# Side-chain substitutions in a minibinder against AF_1993

The target was the uncharacterized protein AF_1993 from Archaeoglobus fulgidus.

Target sequence: NYYYEANYDKELVAYDEGVFNDRVHFTSELLGPGTYRIIAGGTGIVEDIEIIDRSGNVVAKHEDTTNLLYGSSNSFVVRVNYAPPNPGEEYEATIEIYRYVEK

Starting binder sequence: SKVVIVIIIEADSPEEALRLLQEILLFANELARKLGVIIRYNVKIEDGTVEIEIFVEAEDPEVAREFAKKIEQLAREIADQMGVKVEIVIIVGEDPEEALELAERAYELARRLREE

Backbone model:
């Protein structure tokens, strides 16, 4: 990932953070075609990162990473699902989405 | 119809692997536009190995297969020019998760057979 980052400029296109005690979703705006880095963090559990097409269908679901390098030739929406580490426990949730741009 | 292409790049250096990755993604997006197919892709980078999982969906299943064939040809040609090893597995199927499992099993078998 280090060398890919050095060869392209990247633009932060979404950022959010908060403190919660229940399950929550982050849902992005419609993102255009391109290559993106999606980073979900905080002190809670990141259950999955879902990719949703323009029609509202989930076309991909990633349960094995919180730092996803993903791209598409079409537009899509990112939804990240968070849960507390223990029932009712307060936790922090963060999301960063970068778009890679060619310079 | 759906086609899954798994490309695994093994290079002497991360810079070579990433350069080949950039070439493949650039070509794949351009080809997708020209052929009218929709592609999605995941990139995994671990221990100097770069894996690209490309999912192709097209109205005409033959166009999706043509896309896969052209990507494989390009990736092998550029890899040969760069002196970089690539393994490419193409799976046609309706279930992307099963297709990825089959692709990884085929990759591992091919690696073992080449150790002769």
């Amino acid at each position: 990932n280090y060398y890919y980052e050095a060869n392209y400029d990247k633009e932060l296109v979404a950022y959010d953070e908060g403190v919660f005690n229940d399950r929550v979703h982050f849902t992005s705006e419609l993102l255009g075609p391109g290559t993106y880095r999606i980073i979900a963090g905080g002190t809670g559990i990141v259950e999955d990162i879902e990719i949703i097409d323009r029609s509202g269908n989930v076309v991909a679901k990633h349960e094995d990473t919180t730092n996803l390098l993903y791209g598409s030739s079409n537009s899509f929406v990112v939804r990240v699902n968070y849960a507390p580490p223990n029932p009712g426990e307060e936790y922090e949730a963060t999301i960063e989405i970068y778009r890679y741009v060619e310079k | 119809s759906k086609v899954v292409i798994v490309i695994i790049i093994e290079a002497d250096s991360p810079e070579e692997a990433l350069r080949l990755l950039q070439e493949i993604l650039l070509f794949a997006n351009e080809l997708a536009r020209k052929l009218g197919v929709i592609i999605r892709y995941n990139v995994k980078i671990e221990d100097g190995t770069v894996e690209i999982e490309i999912f192709v969906e097209a109205e005409d299943p033959e166009v999706a297969r043509e896309f896969a064939k052209k990507i494989e040809q390009l990736a092998r040609e550029i890899a040969d020019q760069m002196g970089v090893k690539v393994e490419i597995v193409i799976i046609v199927g309706e279930d992307p998760e099963e297709a990825l499992e089959l692709a990884e099993r085929a990759y591992e078998l091919a690696r073992r057979l080449r150790e002769e």

Nothing was measured in a lab: every structure was predicted, and each effect was judged from the model's assessment of the interface.

## The paired strands

The first mutant, Y41Q in the binder's second strand, gave a large predicted loss against the starting design. Y41 had hydrogen-bonded to target T35 and packed against T35 and G71, while its backbone paired with G71. With glutamine, the model could not place the binder reliably. Glutamine can also form hydrogen bonds, so the size or reach of the aromatic side chain probably mattered.

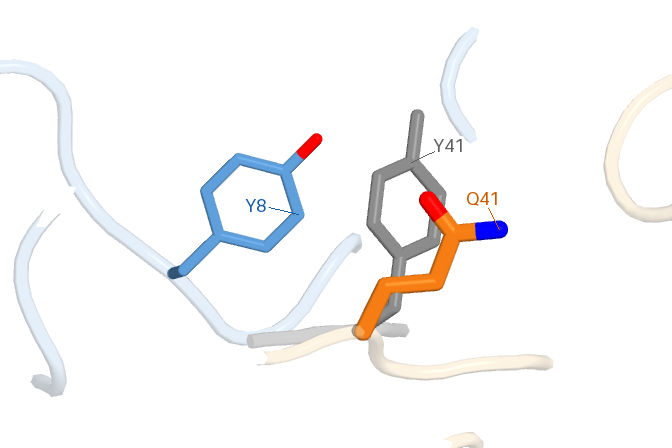
Close-up of Y41Q, with the old side chain in gray, the new one in orange and target Y8 in blue. The close-ups each come from a single predicted structure, whose polar contacts are dashed; only those that persist from model to model count as bonds in the text.

V43N, further along that strand, was predicted to bind far worse than the start. V43 had paired its backbone with target L69 and packed against it, whereas the mutant had no dependable binding mode. A polar amide with little preference for strands is plausibly a poor neighbor for leucine.

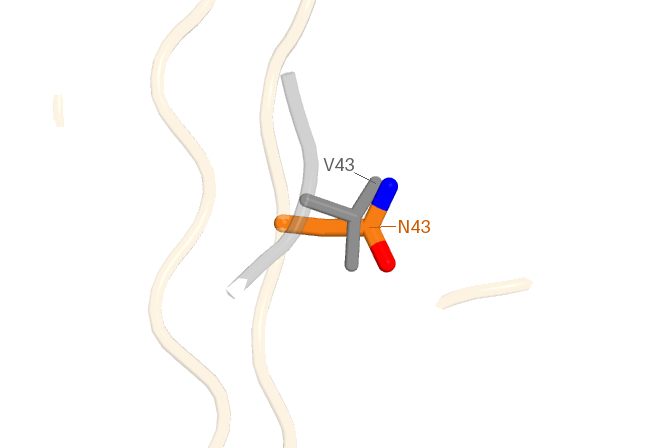
Close-up of the binder substitution V43N.

V43I, at the same position, brought a large predicted gain and became the current lead. I43 kept both the backbone hydrogen bonding and the packing with target L69, and binder Y41 gained a contact with target S72. Isoleucine retains valine's strand-favoring branched shape, and its extra carbon may have filled the space beside the leucine better.

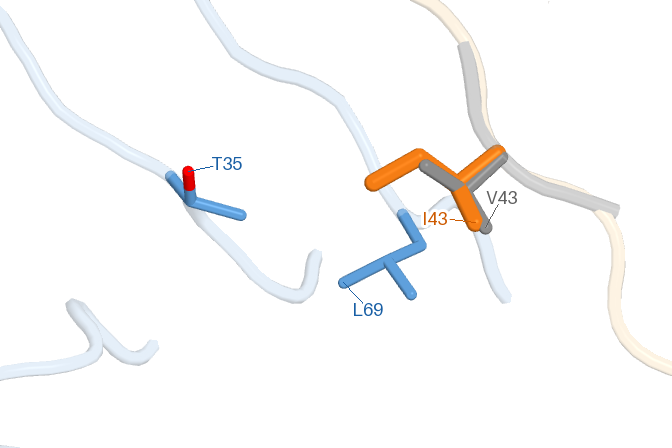
Close-up of V43I with target T35 and L69.

## The first helix and the neighboring strand

Q22G/R40S, which altered the first helix and the second strand, left predicted binding about level, so the current lead stayed. Q22 had rested against target Y8, which glycine only grazed. R40 had packed against target V59 and Y70, while serine met Y70 and S72. Elsewhere, binder P14 and I45 picked up target Y2 and Y4, but binder L18, I39 and Y41 lost packing with target Y3, S73 and S72, respectively. These shifts may have offset one another.

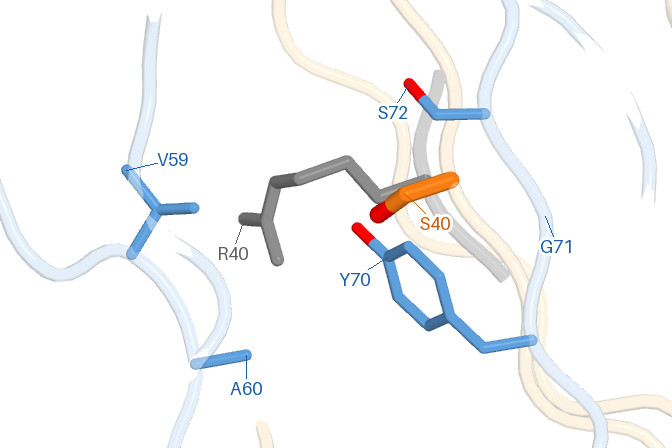
Close-up of R40S with target V59, A60, Y70, G71 and S72.

With N29L/I39Q, again in the helix and strand, the design was far less likely to bind, by the model. N29 had only brushed target S72 and S73, while I39 had hydrogen-bonded to both through its backbone and packed against S73. No convincing complex emerged for the mutant. Losing isoleucine may have loosened the strand, or leucine may have suited the serines poorly; the two effects could not be separated.

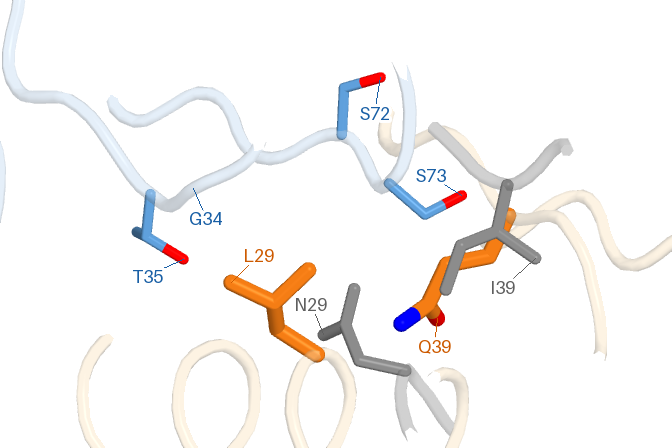
Close-up of N29L/I39Q with target G34, T35, S72 and S73.

The helix mutant R19F/N29Y was a probable predicted loss and was not kept. Neither residue at binder position 19 touched the target consistently. Y29 reached further than asparagine, hydrogen-bonding to the backbone of target G34 and S72 and packing against both and S73. Binder Q22 gained a hydrogen bond to target Y8 and binder L26 met target E102, while binder N42 lost a hydrogen bond to target H62. These mostly added contacts did not explain the result.

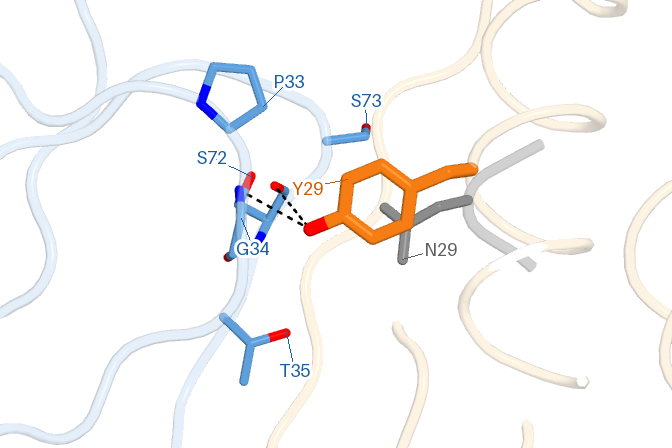
Close-up of N29Y with target P33, G34, T35, S72 and S73.

N29H/V37I, in the helix and a loop, was predicted to bind better, and both substitutions joined V43I in the current lead. H29 settled against target S73, which asparagine had only skimmed, while I37 stayed as marginal to that serine as valine had been. Binder L26 and I45 gained packing with target E102 and Y4, respectively. A compact polar ring may suit this spot, though neither substitution was tested alone.

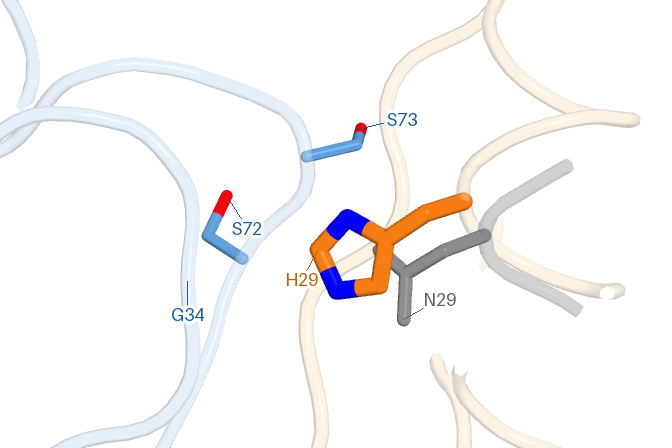
Close-up of N29H with target G34, S72 and S73.

## The middle of the strand

The strand mutant Y41L/N42H produced a large predicted loss. In the current lead, Y41 had hydrogen-bonded to target T35 and the backbone of G34, and packed against target T35, G71 and S72. N42 had hydrogen-bonded to target H62. The model found no reliable placement for the mutant. Leucine lacks tyrosine's ring and hydroxyl, a plausible cause, although N42H may have contributed.

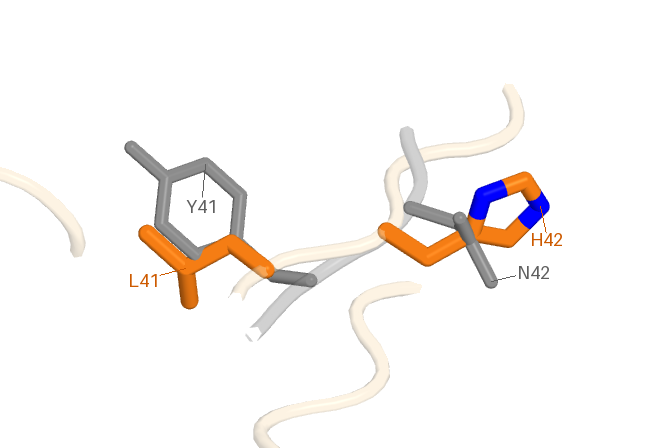
Close-up of the binder substitutions Y41L/N42H.

L18V/Y41L paired the same leucine with a helix substitution and was predicted to bind far worse than the current lead. L18 had lain against Y3 and Y4 in the target's helix, and the mutant's position on the target was uncertain. Valine may have been too short for those rings, but the recurrence of Y41L cast suspicion on the missing tyrosine without isolating it.

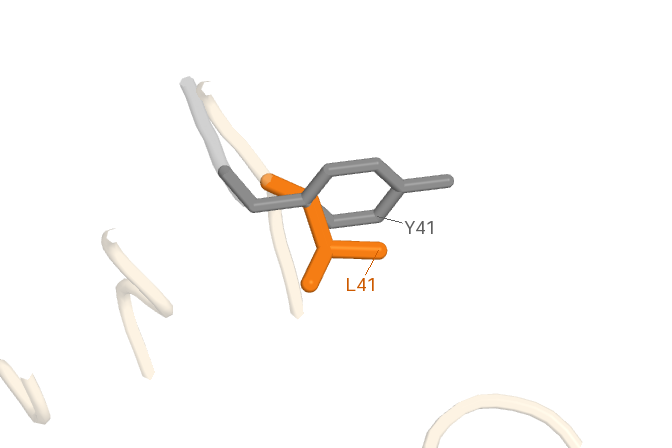
Close-up of the binder substitution Y41L.

## Contacts with the target's loops

H29D/I37V made the design much less likely to bind, by the model. H29 had packed against target S73, with I37 at the edge of contact, and the mutant yielded no trustworthy complex. Since valine had been tolerated at position 37 in earlier leads, aspartate was the likelier cause, perhaps because its charge is costly to shield from water.

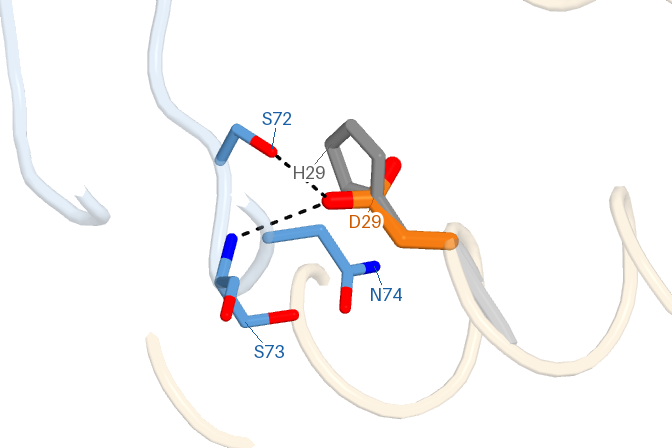
Close-up of H29D with target S72, S73 and N74.

L26R/N42R, in the helix and strand, gave a predicted gain, and both arginines entered the current lead. Where L26 had simply touched target E102, R26 formed a salt bridge with it. R42 exchanged asparagine's hydrogen bond to target H62 for packing against target H62 and L68 and a salt bridge to target D64. Long, positive side chains seemed to complement these acidic loop residues, though each one's share was unknown.

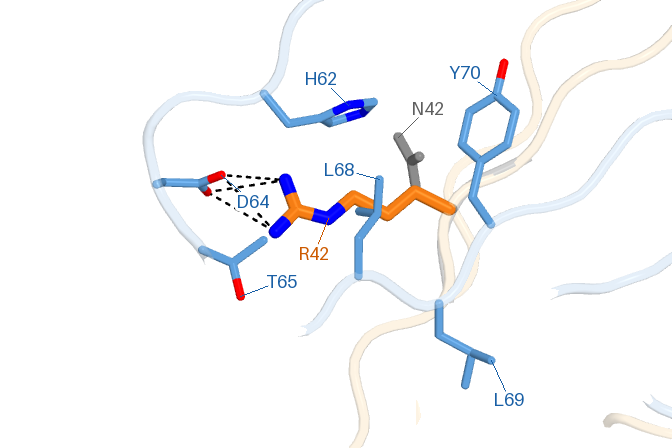
Close-up of N42R with target H62, D64, T65, L68, L69 and Y70.

## The strand and the target's tyrosines

For Y41V, the model predicted a large loss. Y41 had still been hydrogen-bonded to target T35 and packed against T35, G71 and S72, but with valine no credible binding mode remained. Valine favors strands, so strand preference alone apparently could not replace tyrosine's ring and hydroxyl.

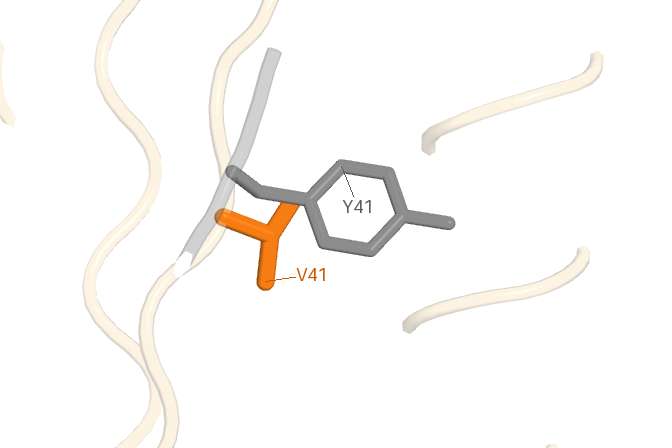
Close-up of the binder substitution Y41V.

I45L, further along the strand, made little difference to predicted binding and was not carried forward. L45 kept the contact with target Y4 and added target L69. In the binder's helix, P14 shifted from target Y3 to Y4, L18 traded target Y3 for Y8, L21 lost target Y4, and Q22 gained a hydrogen bond to the backbone of target N7. This patch seemed to accept more than one packing arrangement.

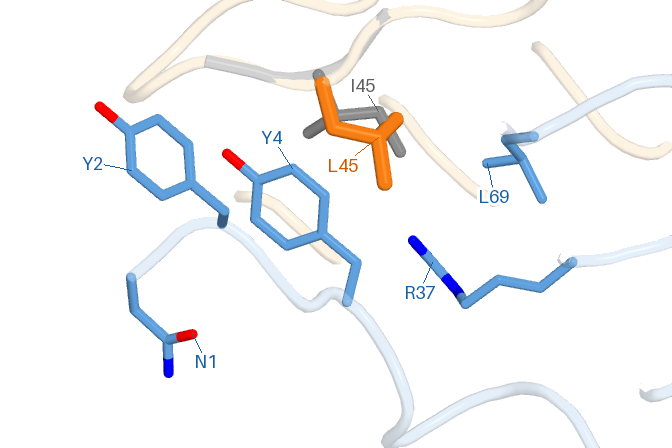
Close-up of I45L with target N1, Y2, Y4, R37 and L69.

The helix mutant Q22D was predicted to bind about as well as the current lead, which was retained. D22 still packed against target Y8 and added a hydrogen bond to it, but sat near the negative charge of target E102. Repulsion may have cancelled the benefit of the new bond.

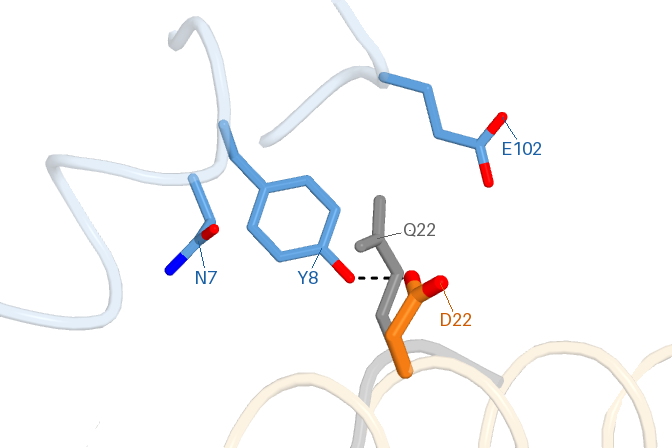
Close-up of Q22D with target N7, Y8 and E102.

## The whole interface

The best design carried L26R/N29H/V37I/N42R/V43I. It had a confidently modelled interface and was predicted to bind far better than the start.

Final binder sequence: SKVVIVIIIEADSPEEALRLLQEILRFAHELARKLGIIIRYRIKIEDGTVEIEIFVEAEDPEVAREFAKKIEQLAREIADQMGVKVEIVIIVGEDPEEALELAERAYELARRLREE

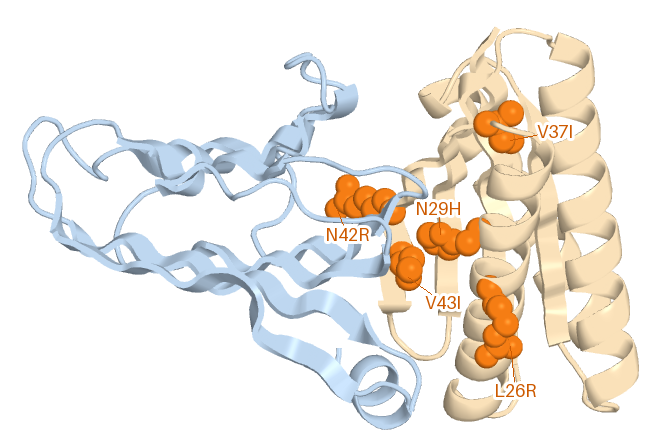
The final complex, with the target in pale blue, the binder in pale orange and side chains that differ from the start as orange spheres.

The predictions favored a binder strand whose backbone paired with target S73, G71 and L69 through I39, Y41 and I43. Tyrosine was preferred at position 41, and isoleucine outdid valine at 43. Around this core, the model favored arginines at binder positions 26 and 42, facing target E102 and D64, and binder H29 with I37 near target S73, each supported only as a pair. Nonpolar binder residues P14, L18, L21 and I45 covered target Y3 and Y4, and binder positions 22, 40 and 45 tolerated the substitutions tried.

The predictions argued against replacing binder Y41 with a smaller, nonaromatic residue or placing a polar amide at 43. On the less direct evidence of double mutants, they also disfavored glutamine at 39 and leucine, aspartate or possibly tyrosine at 29.